Scientist: The target is a transposase IS200-like domain-containing protein from Eubacteriales: MLLDLPQRKLQRLKNYDYSQNGAYFVTICTQKQLQLFGKIENKILVLNNAGRMVLDKFAQIPEFYPNISVDKFVVMPNHLHAILMIQRIRTAQGPFPTMQLSDYIHRFKVLTTKLYIEGVRKDSYPPFDKKVWQKSYHDHIIRNEVEYRKIWEYIAINPLKWELDKYYSE

The starting binder is a nanobody, numbered sequentially along its chain: QVQLQESGGGLVQAGGSLRLSCAASGNLSSNAIMGWYRQAPGKEREFVAGIQGDLLIYADSVKGRFTISRDNAKNTVYLQMNSLKPEDTAVYYCAAIDFSRRARYWGQGTQVTVSS

Computed backbone of the complex, before any changes:
Amino acid sequence: MLLDLPQRKLQRLKNYDYSQNGAYFVTICTQKQLQLFGKIENKILVLNNAGRMVLDKFAQIPEFYPNISVDKFVVMPNHLHAILMIQRIRTAQGPFPTMQLSDYIHRFKVLTTKLYIEGVRKDSYPPFDKKVWQKSYHDHIIRNEVEYRKIWEYIAINPLKWELDKYYSE
Amino acid sequence: QVQLQESGGGLVQAGGSLRLSCAASGNLSSNAIMGWYRQAPGKEREFVAGIQGDLLIYADSVKGRFTISRDNAKNTVYLQMNSLKPEDTAVYYCAAIDFSRRARYWGQGTQVTVSS
């Protein structure tokens, strides 16, 4: 079932305070939507070396930063989708300032661009046109459980419907 | 907590085949990627193949030679490795990347050695 979640995740979803913490659907696209990360053939994702680097570095985000988790994630040939949950730290003096969504995305883009440049030289990454990533990214604030589940399902089936995707190219 | 146990490694001649198995204990979310990484001496651990829900994911260097599959009843993931080359020599780690649990889980690894 596409909506079957682990018991722990389901309880977090039911009790998640969307008014105090952030929940975001993000889409991060390559410059000119170049298929830099691999291809999808017959509903199988084939990642090149660059796509493997992007997958690994995105999966590592919660290991680097204590206040963010990735609830759902997919690397497509020319973009990625994710659900990011950002928790604010609280103390006896009130909430600490935390990184905003844009800070996490910026740091991810900087790191992966550095590694991409090295990869073009050393690991046969496909060349890119001036930039790896588009300057901006699409984000949508997830406000409730119903919206969360719809977006989760979209991400889960997106690779299986690649030819119908608005980012698709041959 | 998730624990991963690999089996099926060994020594094989170039062109040969091996089948790796990874049994998982515990629960993974449906969004987790379960699959295989490998690490050759002196190199970083690299992704080989994985399953995320119904999506099969391969590194391009192994596509067409390796096949990943899952037996949900046994909570086990398999890697069928055909047409093995000396450059496939590495310690193969079963891995689970469970974004919902903010964790990556690793098995202890199984050695695959492909002689020329």
């Amino acid at each position: 079932m596409l909506l079957d979640l682990p018991q722990r995740k389901l309880q977090r979803l039911k009790n998640y305070d969307y008014s105090q913490n952030g929940a975001y659907f993000v889409t991060i696209c390559t410059q000119k939507q170049l298929q830099l990360f691999g291809k999808i053939e017959n509903k199988i994702l084939v990642l090149n070396n660059a796509g493997r680097m992007v997958l690994d570095k995105f999966a590592q985000i919660p290991e680097f930063y204590p206040n963010i988790s990735v609830d759902k994630f997919v690397v497509m040939p020319n973009h990625l989708h994710a659900i990011l949950m950002i928790q604010r730290i609280r103390t006896a003096q009130g909430p600490f300032p935390t990184m905003q969504l844009s800070d996490y995305i910026h740091r991810f883009k900087v790191l992966t661009t550095k590694l991409y440049i090295e990869g073009v030289r050393k690991d046969s990454y496909p060349p890119f046109d001036k930039k790896v990533w588009q300057k901006s990214y699409h984000d949508h604030i997830i406000r409730n459980e119903v919206e969360y589940r719809k977006i989760w399902e979209y991400i889960a089936i997106n690779p299986l419907k690649w030819e119908l995707d608005k980012y698709y190219s041959e | 907590q998730v624990q991963l146990q690999e089996s099926g490694g060994g020594l094989v001649q170039a062109g040969g085949s091996l089948r790796l198995s990874c049994a998982a204990s515990g629960n993974l979310s449906s969004n987790a990627i379960m699959g295989w990484y490998r690490q050759a001496p002196g190199k970083e651990r690299e992704f080989v193949a994985g399953i995320q829900g119904d999506l099969l994911i391969y590194a391009d260097s192994v596509k067409g030679r390796f096949t990943i599959s899952r037996d949900n009843a046994k909570n086990t993931v398999y890697l069928q490795m055909n047409s093995l080359k000396p450059e496939d020599t590495a310690v193969y780690y079963c891995a689970a990347i469970d974004f919902s649990r903010r964790a990556r889980y690793w098995g202890q690894g199984t050695q695959v050695t492909v002689s020329s």

Where do they meet?

Colleague: Structures and binding outcomes here are all computed, not measured. The binder's CDR2 pairs with the target strand from I44 to L47, and its framework meets the target's helical R52 and D56. CDR3 reaches target A59, E63, V70 and F73, while CDR1 lies near target D71 and W152.

Scientist: How does the binder mutation A32S stack up against the starting parent?

Colleague: Roughly level in predicted binding, so the parent stays. Neither side chain at this CDR1 position makes a lasting target contact, so the added hydroxyl probably has nothing to offer.

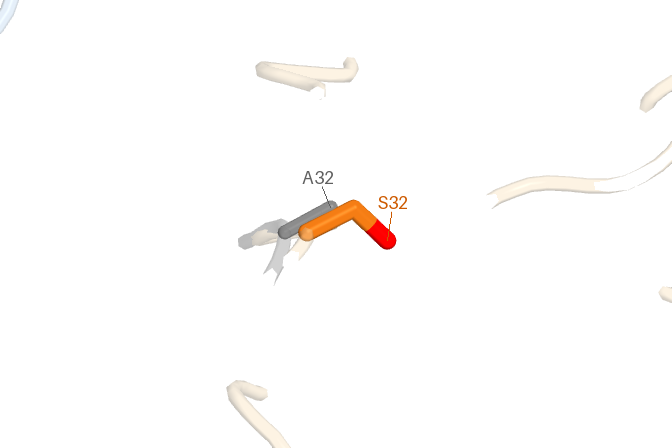
A32S, with no target residue near enough to draw; close-ups show old side chains in gray, new ones in orange and target residues in blue. Here and below, any dashes link polar atoms that lie close in one sampled model; the text goes by what most predictions agree on, which may be fewer bonds.

Scientist: What's the verdict on I57D+F99Y?

Colleague: Unfavourable, with far weaker predicted binding. In the parent, CDR2's I57 rests against target L45 and L47, and CDR3's F99 against target A59, V70 and F73. The variant has no reliable placement. Putting a charge or a hydroxyl into a greasy patch could be costly, but the two effects can't be separated.

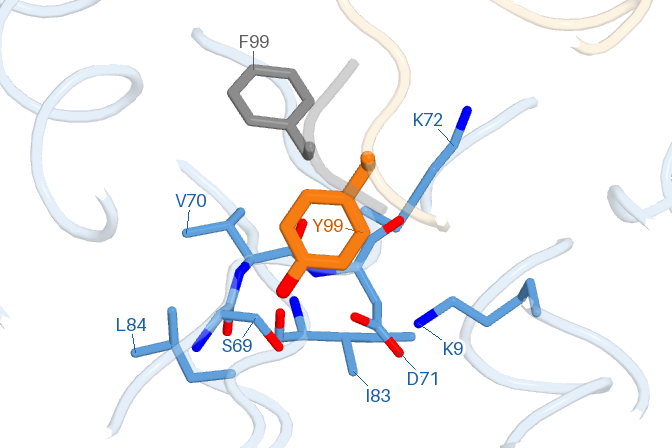
F99Y laid onto the parent's pose, near target V70, D71 and K72.

Scientist: Does L56P+I57Y make this a better binder?

Colleague: No, a much worse one by prediction, with no dependable pose. Binder L56 normally touches target I44 and forms a backbone hydrogen bond with target L45. Proline lacks an amide hydrogen and could disrupt the strand pairing, while tyrosine may crowd the space I57 fills.

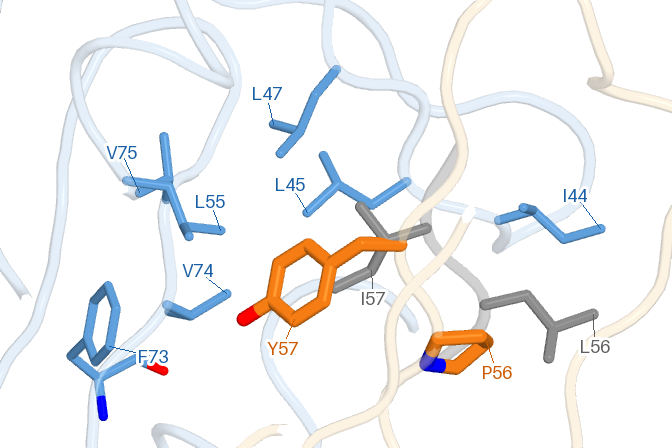
L56P+I57Y with target I44, L45 and L47.

Scientist: How does I33S+I97T compare with the parent?

Colleague: Far behind in modelled binding, and its position on the target is uncertain. The old contacts explain little: CDR1's I33 has no steady partner, and CDR3's I97 only grazes target A59. Smaller, polar side chains might give the loops less support.

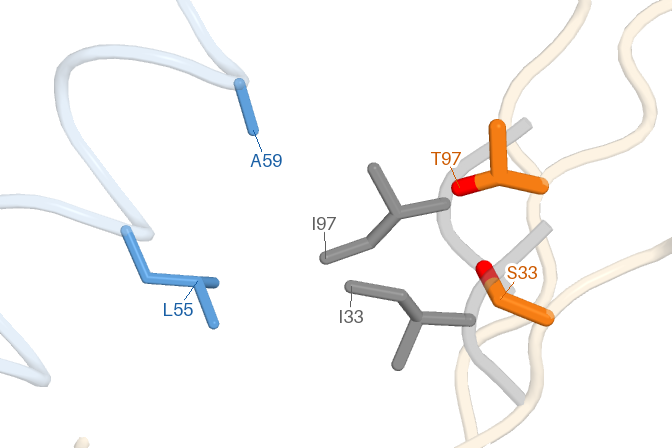
I33S+I97T laid onto the parent's pose, beside target L55 and A59.

Scientist: And the verdict on I57V?

Colleague: Strongly unfavourable for predicted binding. Valine is just one carbon shorter, yet no convincing pose remains. With only this mutation present, I infer that the fit against target L45 and L47 needs isoleucine's reach as well as its hydrophobicity.

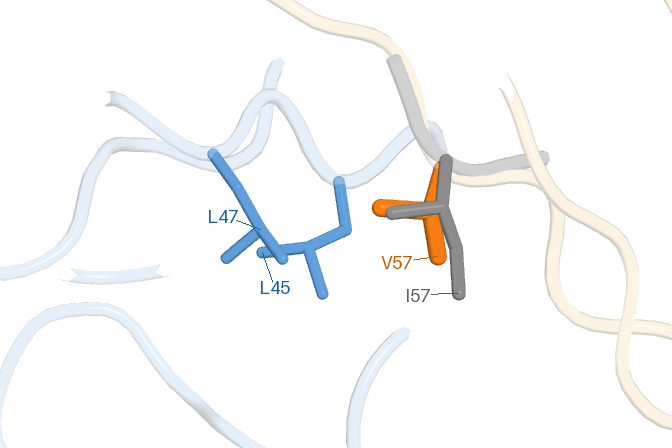
I57V beside target L45 and L47.

Scientist: Does N31D+M34V improve the binder?

Colleague: Yes, it's predicted to, and it becomes the parent. In CDR1, N31 hydrogen-bonds to the backbone of target D71 and touches target W152. D31 keeps W152 and trades the hydrogen bond for packing and a salt bridge with target K72. Position 34 has no steady contact either way. The charge pair is a plausible cause, though M34V may contribute.

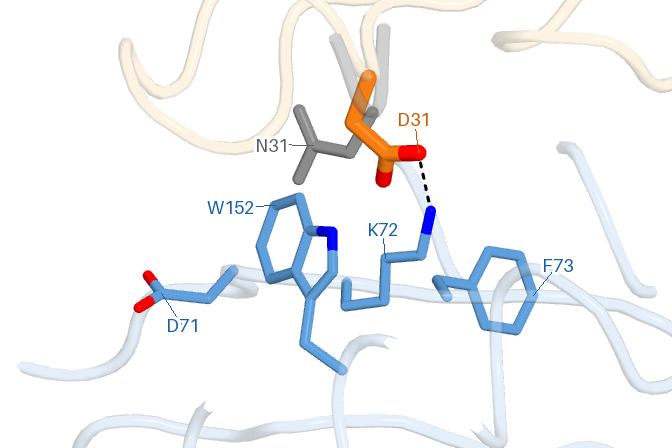
N31D with target D71, K72 and W152.

Scientist: Where does I97F+F99L stand against this parent?

Colleague: Behind it on predicted binding. Binder I97 sits against target A59 in this parent, whereas F97 only brushes it. L99 keeps the phenylalanine's partners, target A59, V70 and F73. Either the ring at 97 or the branched chain at 99 may fit less snugly.

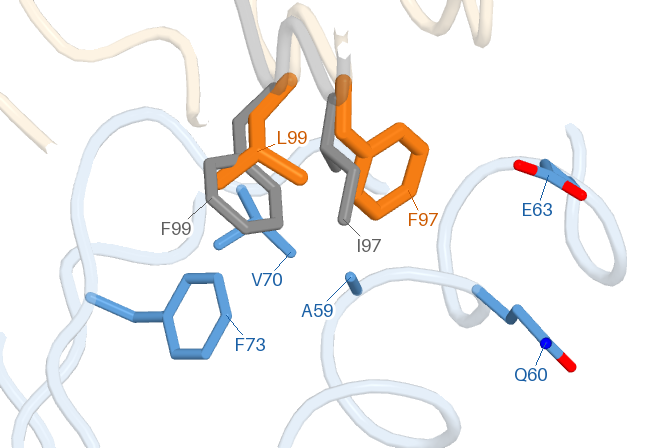
I97F+F99L with target A59, V70 and F73.

Scientist: What's the verdict on L28I+S100P?

Colleague: Favourable: predicted binding improves, and both mutations carry forward. The contacts don't show why. CDR1 position 28 has no steady partner, CDR3 position 100 only skims target V70 and D71 before and after, and binder R102 loses its packing against target P66. Proline may stiffen CDR3 usefully, but its effect isn't isolated.

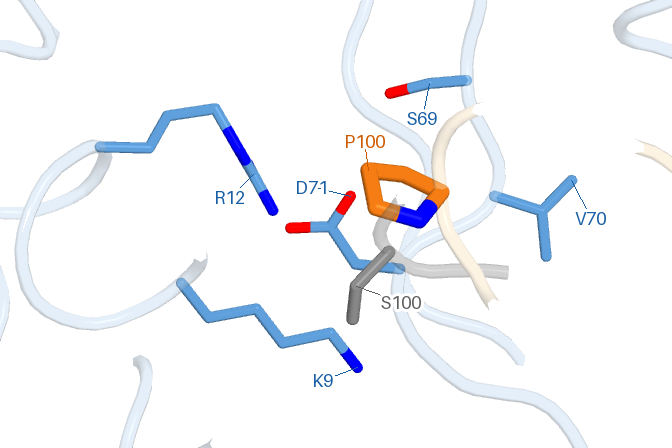
S100P near target V70 and D71, with the old binder laid onto the new pose.

Scientist: Does S29D+L55A make it a better binder?

Colleague: No, it's predicted to be far worse. CDR1's S29 has no steady contact in the parent, and D29 gains a salt bridge with target R8. Binder I33 also picks up target F73, and binder R102 regains target P66. But CDR2's L55 nestles against target L45 and P159, and alanine loses both, while binder L56 loses target I44. The lost hydrophobic packing probably outweighs the gains.

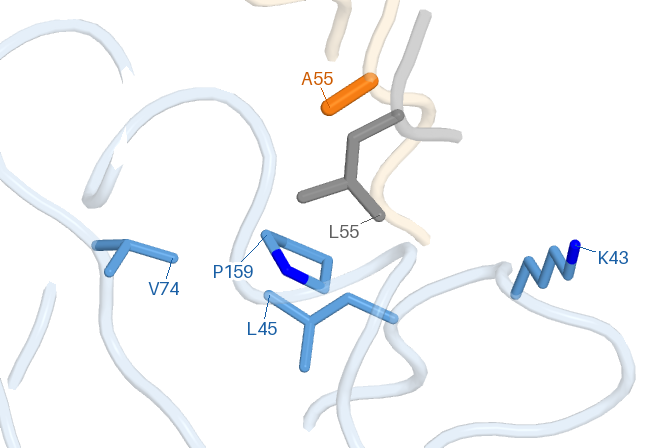
L55A with target L45, V74 and P159.

Scientist: How does F99M stack up against the parent?

Colleague: Ahead of it in predicted binding, so it's the new parent. By now binder F99 touches target V70, D71 and F73. Methionine keeps V70 and F73, gives up D71 and reaches target A59 and P62, while binder I33 settles against F73. A flexible, unbranched chain seems to follow this nonpolar surface better than a rigid ring.

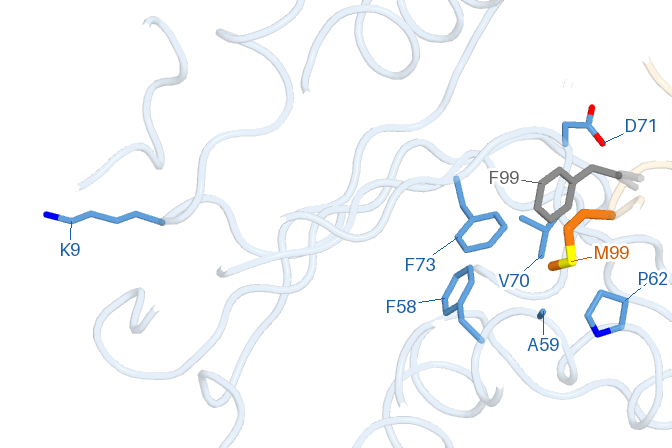
F99M with target A59, P62, V70 and F73.

Scientist: What about the verdict on D31V+L55F?

Colleague: Unfavourable, with much weaker binding expected and no trustworthy pose. Valine can't form D31's salt bridge with target K72, and phenylalanine may be too bulky where binder L55 meets target L45 and P159. Either could be responsible.

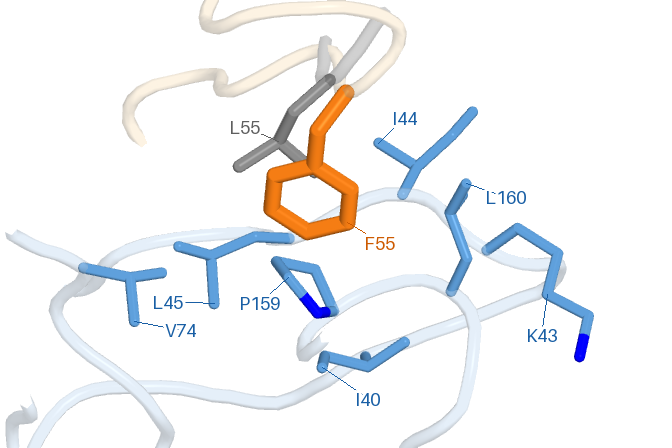
L55F with target L45, V74 and P159.

Scientist: Does L55Y give a better binder?

Colleague: No, the prediction is far worse, and the variant finds no clear placement. This mutation stands alone, so replacing the leucine is enough to do the damage. Together with the alanine and phenylalanine variants, it suggests that the space by target L45 and P159 suits a medium-sized aliphatic side chain.

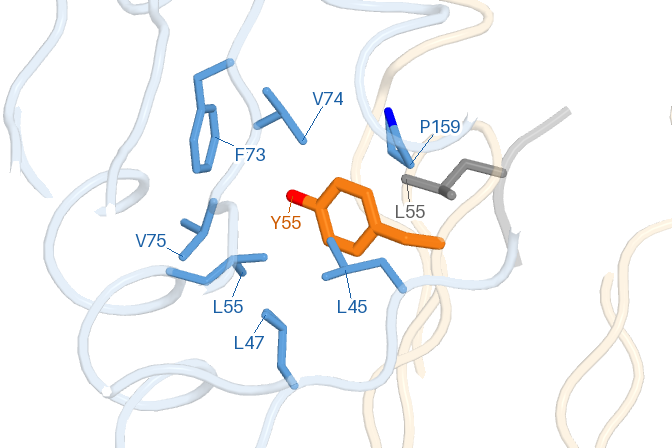
L55Y with target L45, F73, V74 and P159.

Scientist: How does L55A+R104K measure up?

Colleague: Far behind the parent in computed binding, without a credible pose. Alanine again removes the bulk that meets target L45 and P159. CDR3's R104 forms a salt bridge with target E63, and lysine keeps the charge but changes its reach and geometry. With L55A present, I can't judge lysine separately.

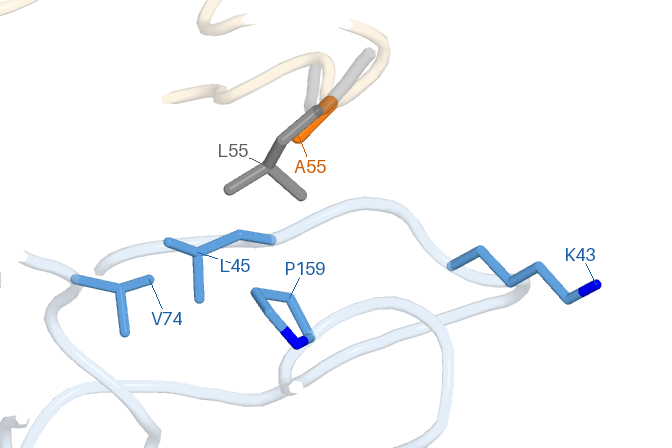
L55A laid onto the parent's pose, near target L45 and P159.

Scientist: What's the verdict on I97F+R104P?

Colleague: Unfavourable: predicted binding drops sharply. Binder F97 presses against target A59, where I97 now only grazes target L55 and A59. But P104 hardly reaches target E63, and that salt bridge is gone. Binder M99 loses target A59 and P62, and binder D60 its packing against target L47. New contacts appear, including salt bridges from binder D31 to target K9 and binder D98 to target R8, but apparently don't compensate. Either mutation could be shifting CDR3.

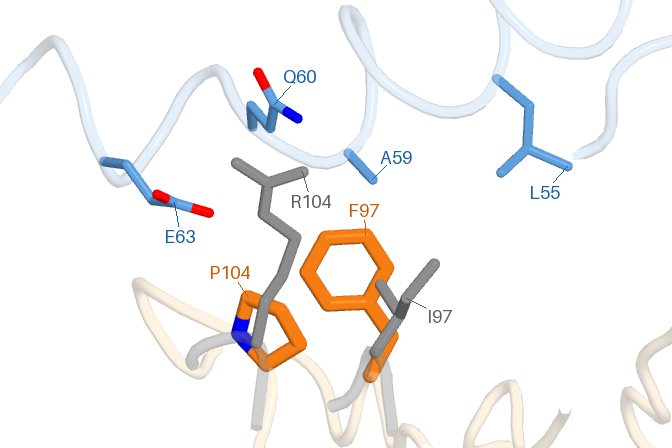
I97F+R104P with target L55, A59 and E63.

Scientist: Is the binder any better with L56F+I57F?

Colleague: No, it's predicted to be much worse, and its docking is unresolved. Two rings replace the aliphatic side chains that meet target I44, L45 and L47. They're still hydrophobic, so shape is the likelier problem, perhaps through crowding that disturbs the strand pairing.

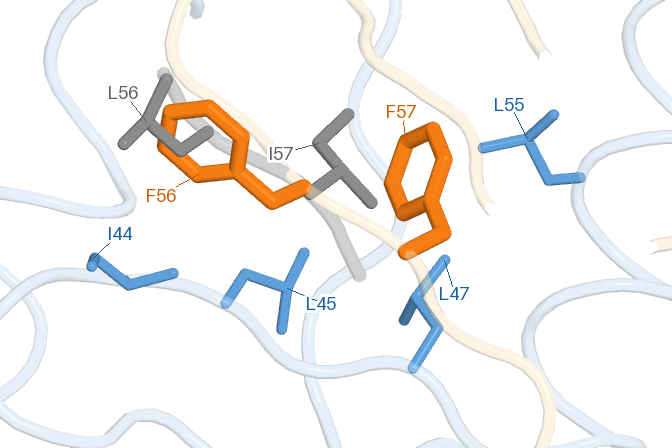
L56F+I57F with target I44, L45 and L47.

Scientist: How does D31L stack up against the parent?

Colleague: Far behind on predicted binding. Leucine still touches target W152 and adds target D71, but loses both the packing and the salt bridge with target K72. Binder P100 also loses D71. Since neutral asparagine is tolerated in the starting design, this spot seems to want a polar side chain, probably best an acidic one.

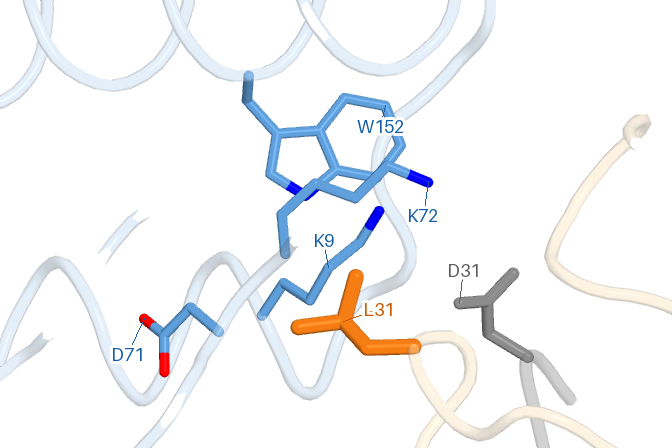
D31L with target D71, K72 and W152.

Scientist: Which design comes out best overall?

Colleague: The one carrying L28I+N31D+M34V+F99M+S100P. It's predicted to bind far better than the start, with a confidently modelled interface. Its sequence is: QVQLQESGGGLVQAGGSLRLSCAASGNISSDAIVGWYRQAPGKEREFVAGIQGDLLIYADSVKGRFTISRDNAKNTVYLQMNSLKPEDTAVYYCAAIDMPRRARYWGQGTQVTVSS

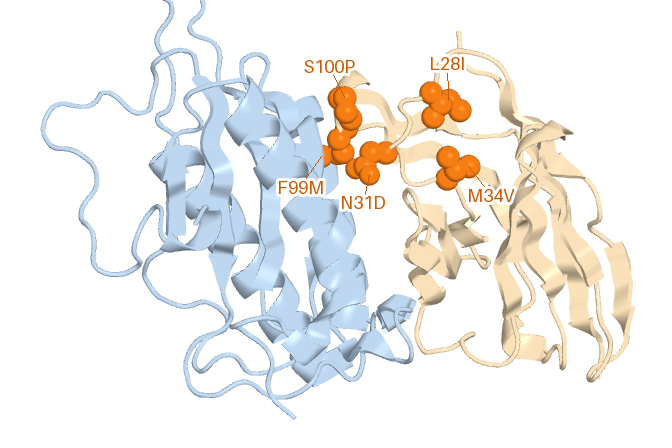
The final complex, with the target in pale blue, the binder in pale orange and side chains that differ from the start as orange spheres.

Scientist: So what does this target want from a binder?

Colleague: The predictions favor a closely fitted aliphatic CDR2: binder L55 against target L45 and P159, L56 against target I44, and I57 against target L45 and L47. Binder L56, Y58 and D60 hold the backbone pairing with that strand. Every variant that alters positions 55 to 57, whether to a smaller, aromatic, charged or proline residue, fares far worse.

In CDR3 they favor flexible methionine at 99, across target A59, P62, V70 and F73. Proline at 100 is compatible, and the isoleucines at 33 and 97 are best kept, though those are only changed in pairs.

Around that core, the favored design pairs binder D31 with target K72, R104 with target E63, E46 with target R52 and K63 with target E41. Binder Y37 hydrogen-bonds to target D56, and binder Q52 and R102 to the target's backbone. Of these positions, only 31 and 104 are varied. The predictions argue against a greasy residue at 31, and against giving up core packing for extra salt bridges at the rim.